The target is a VapC toxin family PIN domain ribonuclease from a Candidatus Verstraetearchaeota archaeon.

Target sequence: MRRVVVDSSVIVKWAIPEDFSENAVKILRDMGLGVVSLYAPTLALSEVSNVLWKYVLKGFLTSDQAKKAIDLISSIDVSYVKEDWRQLEDALAIALDESISVYDALYVVLAKELNAELVTADEKLYQYAKKRVNAFFISSYR

Starting minibinder sequence: MLTREEKAERDERILALHEFKLEILFRWFEEKARAGDDDDDDELEDLQREILEVWIEYVAVRREARRQ

Computed backbone of the complex, before any changes:
Amino acid sequence: MRRVVVDSSVIVKWAIPEDFSENAVKILRDMGLGVVSLYAPTLALSEVSNVLWKYVLKGFLTSDQAKKAIDLISSIDVSYVKEDWRQLEDALAIALDESISVYDALYVVLAKELNAELVTADEKLYQYAKKRVNAFFISSYR
Amino acid sequence: MLTREEKAERDERILALHEFKLEILFRWFEEKARAGDDDDDDELEDLQREILEVWIEYVAVRREARRQ
Repeated sequence: MRRVVVDSSVIVKWAIPEDFSENAVKILRDMGLGVVSLYAPTLALSEVSNVLWKYVLKGFLTSDQAKKAIDLISSIDVSYVKEDWRQLEDALAIALDESISVYDALYVVLAKELNAELVTADEKLYQYAKKRVNAFFISSYR
Repeated sequence: MLTREEKAERDERILALHEFKLEILFRWFEEKARAGDDDDDDELEDLQREILEVWIEYVAVRREARRQ
């Protein structure tokens, strides 16, 4: 069974009709068939919630829709991994070296530790991550 | 390996996600069509196409779920 780390850009697309929503659904179908197991750092919970909040502010979602989206997403069987200080030290080193956020670097650290693929719809994260881990932009998810 | 019950619950969640996406898309379409903005027809056509795509995915998921 393949291990796949997903970020908030992928997770949101399971509930919200955005570009690459079909590709995100394929990941979810593969999990449901037992082909992959899904992981994310606990940071992703906050990031998803913040994206939904912005969508309400922009009028794309109502408050009730944002709450329903969280309920639906929370029911999906993703293993949320709590970071520790050793992982954060590694993430900080990457962030300083590559001029990316510690938050983005955490996804790379988790993927390395799990021997997992990293799938993202964030082009900037993808361009960095592909140098360090087995990373795919969401349109290339197989 | 998932049990039969776990697979059924998983399938139900996936179907609910697709239903929710359709709910959002129909709201966007109705709001755009009603607003009387001098919207171009292109945006309404884009929404119709996305509705169709999500519906096709929904049907495919439902068909696979029934085969288990």

All structures and binding effects described here are computed, not measured.

The first step changes the binder by Phe20Leu. Phe20, in helix 1, rests against target Ala15, Gln65, Lys68, Ala69 and Leu72. What follows for predicted binding is severe impairment. The variant has no reliable docked position, probably because leucine cannot fill the space the aromatic ring occupies.

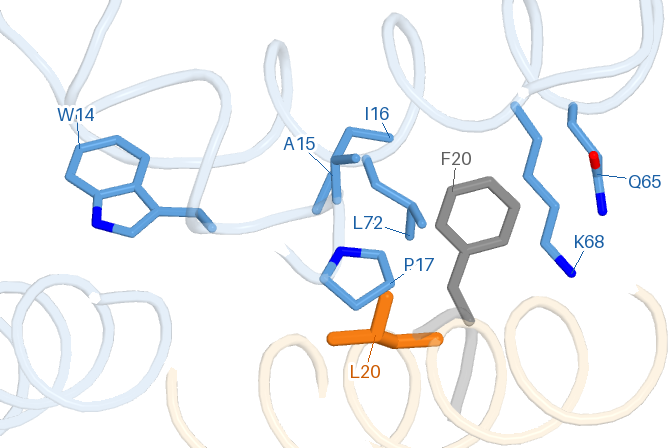
Phe20Leu overlaid on the earlier pose near target Ala15, Gln65, Lys68 and Leu72, with the old side chain gray, the new one orange and target residues blue. Throughout, dashed lines are the polar contacts of just the one model drawn; a bond that most other predictions lack is treated as absent in the text.

Leu17Arg replaces a helix 1 residue nestled among target Trp14, Ala15, Leu72 and Ile76. Binding-wise, the variant is predicted to be greatly impaired. No dependable pose emerges, and the likely reason is the cost of burying a long, charged side chain in a hydrophobic patch.

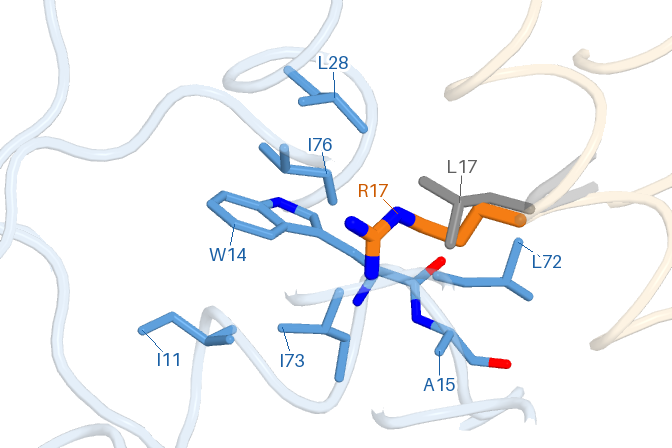
Leu17Arg overlaid on the earlier pose near target Trp14, Ala15, Leu72 and Ile76.

Arg10Leu alters a residue that lies against target Gly32 and hydrogen-bonds to its backbone. Checked in silico, it looks like a major downgrade. Its placement on the target becomes uncertain. Leucine's side chain cannot donate a hydrogen bond, which may remove an anchor for this end of helix 1.

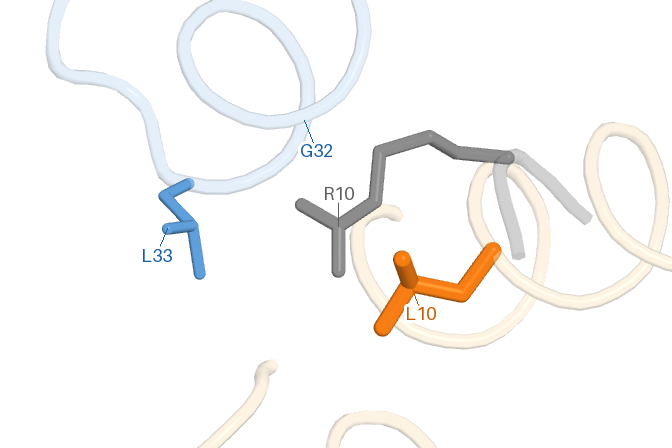
Arg10Leu overlaid on the earlier pose near target Gly32 and Leu33.

The Ala16Lys variant is built from the starting design, where Ala16 only grazes target Leu72. Toward the target, it is the stronger binder in the prediction, and it becomes the current lead. Lys16 also just brushes Leu72, so the contacts do not explain the gain.

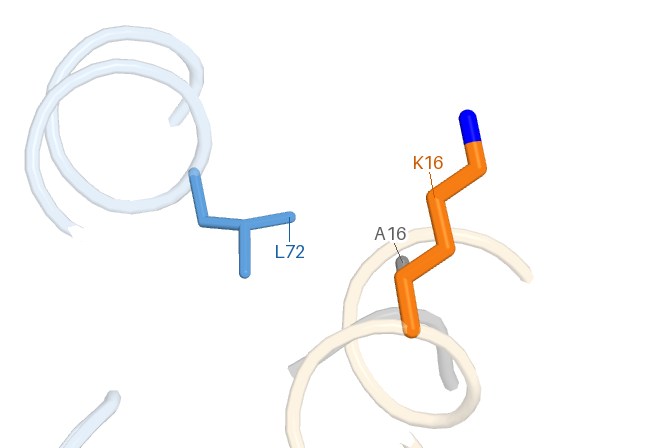
Ala16Lys beside target Leu72.

Phe20Leu is tried on the new lead, where the ring still meets target Ala15, Gln65, Lys68, Ala69 and Leu72. Once it is made, the binder is expected to grip far more loosely. Docking is again unreliable, so Lys16 does not appear to compensate for the missing ring.

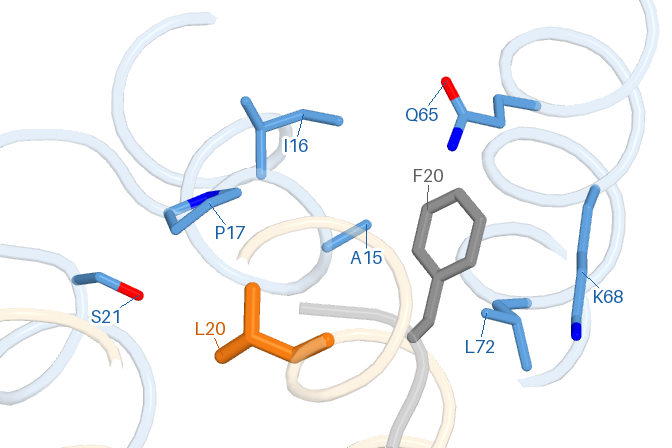
Phe20Leu overlaid on the earlier pose near target Ala15, Gln65, Lys68 and Leu72.

The binder is next changed by Lys21Gln + Arg27Thr. Lys21 hydrogen-bonds to the backbone of target Lys13 and touches Ala15, Ile16 and Pro17. Arg27 bonds to the backbone of target Gly59 and Phe60 and leans on Thr62. The predicted result is impairment. Gln21 bonds to the backbone of target Lys13 and Trp14, while Thr27 merely skims Gln65. Binder Arg10 gains a salt bridge to target Asp77. Losing the long arginine's bonds at position 27 may be the cost, but the two replacements are not separated.

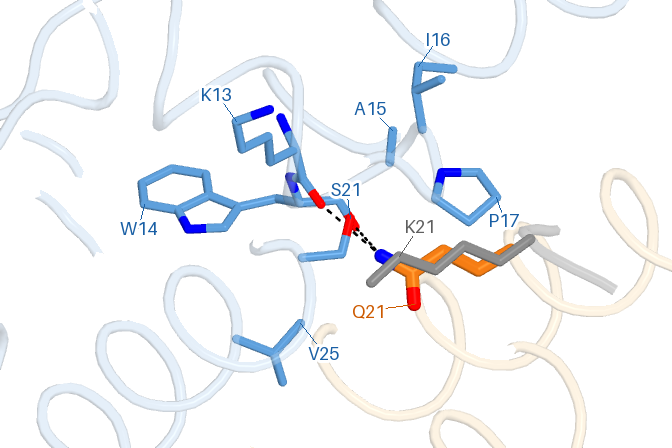
Lys21Gln among target Lys13, Trp14, Ala15, Ile16 and Pro17.

Lys7Arg affects a helix 1 residue with no lasting target contact. In predicted binding, the variant is essentially unchanged, and the current lead stays. Arg7 finds no steady partner either, as might be expected when one exposed positive side chain replaces another.

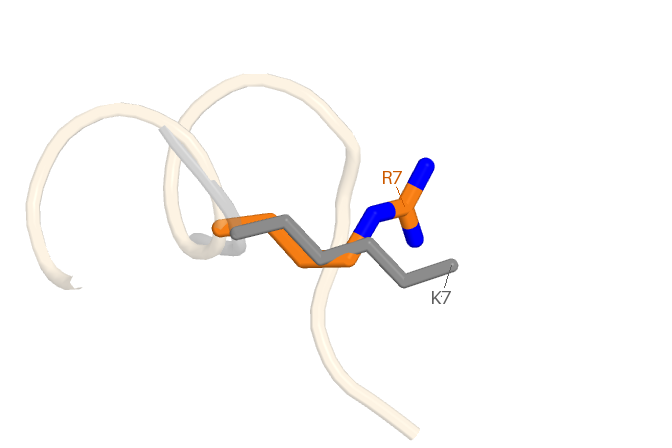
Lys7Arg, with no target residue close enough to be drawn.

Leu2Pro + Lys21Gln pairs a loop residue touching target Gly32 with the lysine that bonds to the Lys13 backbone and meets Ala15, Ile16 and Pro17. Checked in silico, it looks like an upgrade, and both replacements enter the current lead. Pro2 sits against target Gly34. Gln21 touches Pro17 and hydrogen-bonds to the Trp14 backbone and Ser21. Proline may stiffen the loop, and a neutral amide may suit this site, but neither can be credited alone.

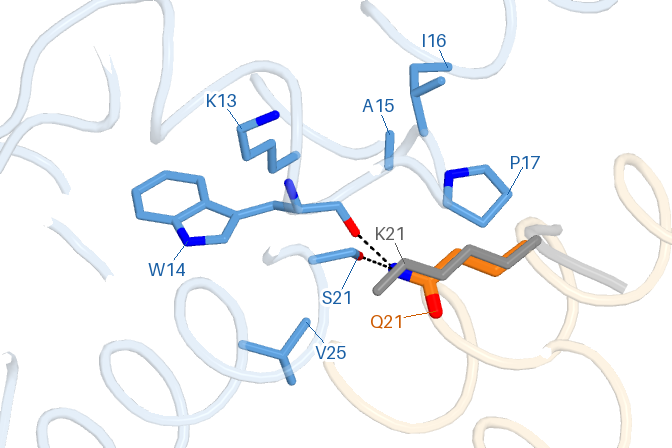
Lys21Gln among target Lys13, Trp14, Pro17 and Ser21.

The Gln21Thr variant is built from this lead, replacing the glutamine that reaches target Trp14, Pro17 and Ser21. It is predicted to be much the weaker binder. No trustworthy pose is found. Threonine is probably too short to reach the target backbone as lysine and glutamine do, and its branching suits helices less well.

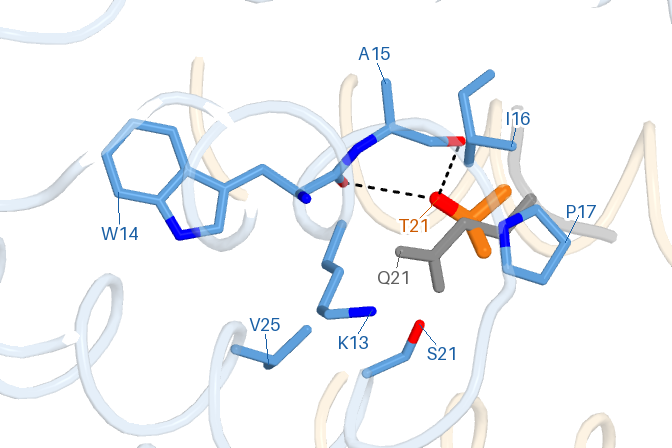
Gln21Thr near target Lys13, Trp14, Pro17 and Ser21.

Phe20Leu returns in the lead carrying Pro2 and Gln21, with Phe20 still against target Ala15, Gln65, Lys68, Ala69 and Leu72. Once it is made, the modelled grip is far looser. The variant again lacks a dependable pose, suggesting that hydrophobic character alone is insufficient here.

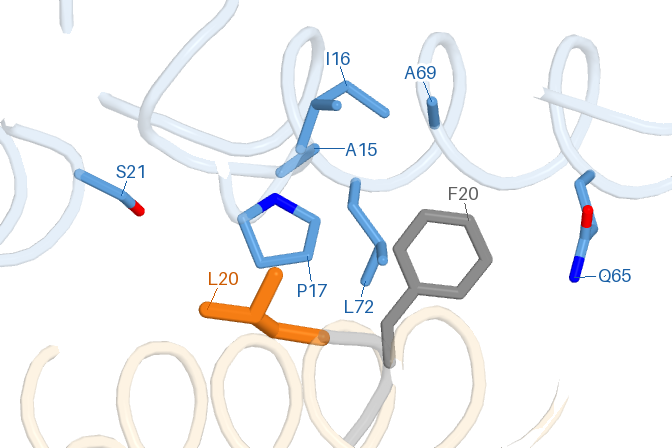
Phe20Leu overlaid on the earlier pose near target Ala15, Gln65, Ala69 and Leu72.

The following step changes the same ring, with the same neighbors, by Phe20Asn. What follows for computed binding is heavy impairment. Docking is uncertain here too. Asparagine is polar and, like leucine, smaller than phenylalanine, so both results point to a need for a broad nonpolar surface.

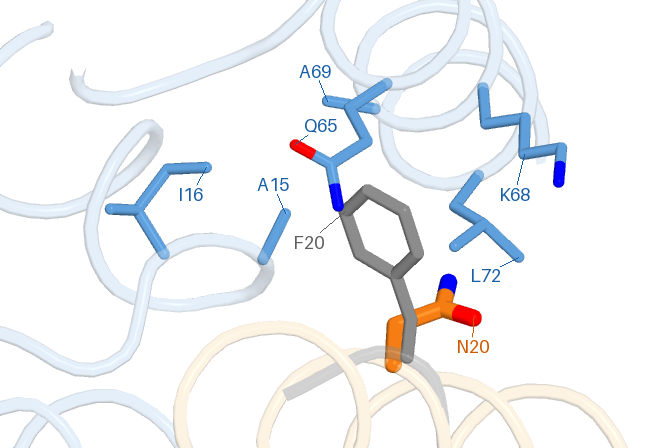
Phe20Asn overlaid on the earlier pose near target Ala15, Gln65, Lys68, Ala69 and Leu72.

Glu57Gln neutralizes a helix 2 residue that has no persistent target contact in the current lead. Binding-wise, it is predicted to be about unchanged, and it is not kept. Gln57 touches target Glu22, but binder Glu53 takes the place of Glu50 near that acidic residue, so some repulsion probably remains.

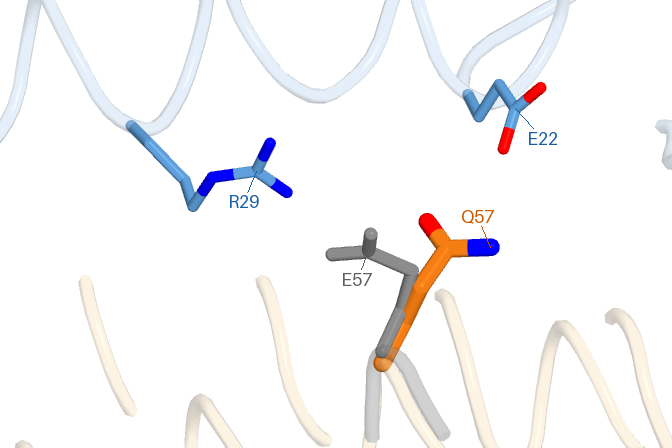
Glu57Gln near target Glu22 and Arg29.

Asp11Leu replaces a helix 1 residue without a steady partner on the target. In silico it looks like an upgrade, and it joins the current lead. Leu11 settles against target Gly32 and Leu33, plausibly adding nonpolar contact that aspartate could not supply. Other contacts shift too: binder Leu17 gains target Ile76, while binder Gln21 loses its bond to Ser21.

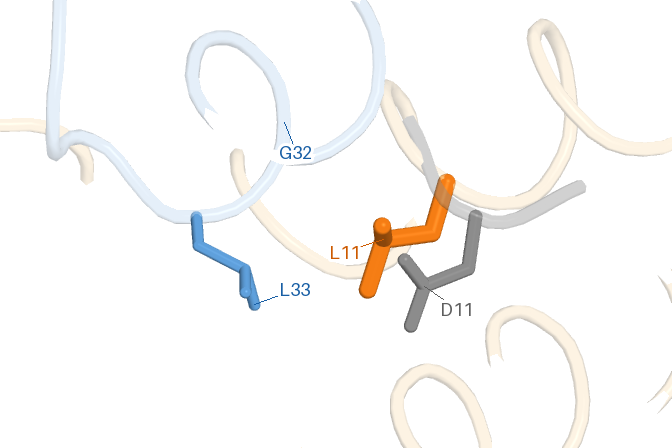
Asp11Leu beside target Gly32 and Leu33.

The Ile14Trp variant is built from that lead, in which Ile14 touches target Leu28. It is computed to be a far weaker binder. Trp14 spreads across target Leu28, Arg29 and Gly32, but binder Met1, Pro2 and Lys7 lose their contacts with target Met1, Gly34 and Leu33. The bulky ring may push the binder's N-terminal end away.

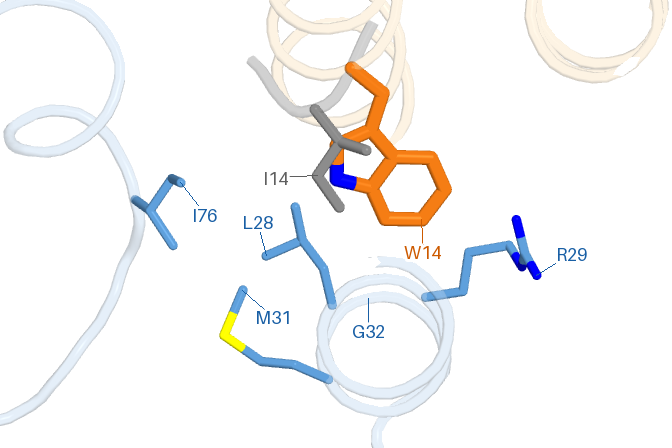
Ile14Trp among target Leu28, Arg29 and Gly32.

Glu57Gln is revisited in the Leu11 lead, where Glu57 touches target Val25 and forms a salt bridge with Arg29. Once it is made, the binder is expected to grip about as tightly, so the lead stands. Gln57 keeps Val25 and hydrogen-bonds to Arg29, which may substitute for the salt bridge.

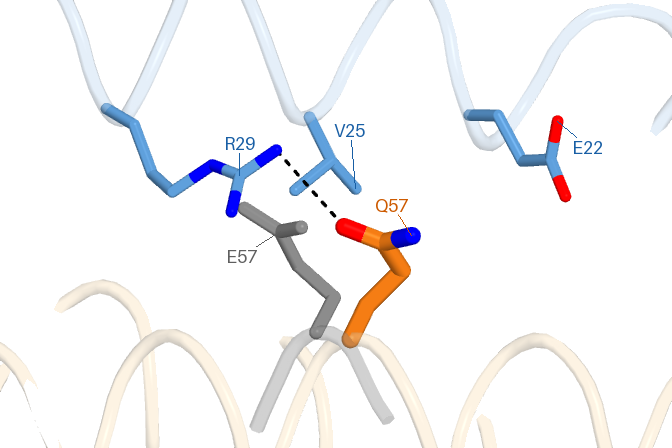
Glu57Gln near target Glu22, Val25 and Arg29.

The binder is changed by Leu15Ala, at a helix 1 position with no regular target contact. No net effect on binding is predicted, and it is not adopted. Ala15 also stays clear of the target, and both residues favor helices, which probably explains the tolerance.

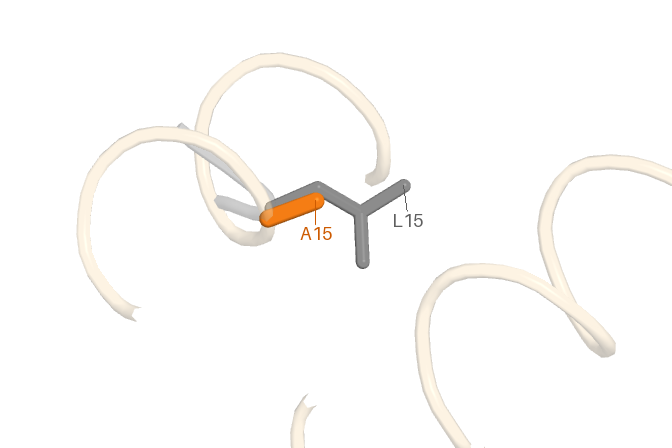
Leu15Ala, with no target residue close enough to be drawn.

The best design overall carries Leu2Pro + Asp11Leu + Ala16Lys + Lys21Gln. It has a confidently modelled interface and is predicted to bind far better than the starting design.

Final sequence: MPTREEKAERLERILKLHEFQLEILFRWFEEKARAGDDDDDDELEDLQREILEVWIEYVAVRREARRQ

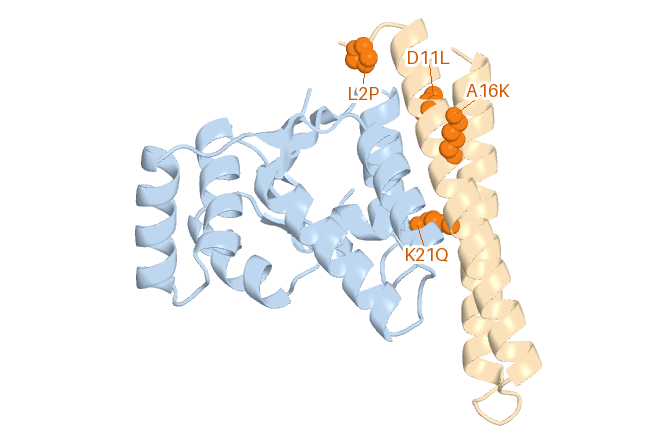
The final complex, with the target pale blue, the binder pale orange and the side chains that differ from the start as orange spheres.

Against this target, the predictions favor an interface carried by helix 1. Its center calls for an aromatic Phe20 against target Ala15, Ala69 and Leu72, and a hydrophobic Leu17 against target Trp14, Leu72 and Ile76. Binder positions 10 and 21 appear to need long hydrogen-bond donors that reach the target backbone: arginine near Met31 and Gly32, and glutamine or lysine near Lys13 and Trp14. Leucine is favored at position 11, beside target Gly32 and Leu33, and the compact isoleucine at 14, against Leu28. Lys16 helps for unclear reasons, and Pro2 is supported only together with Gln21.

Binder positions 7, 15 and 57 tolerate the mild replacements tried. The predictions argue against shrinking Phe20, putting a charge at 17, shortening the donors at 10 or 21, and crowding position 14 with tryptophan. Shortening Arg27 is also suspect, though it is never tested alone.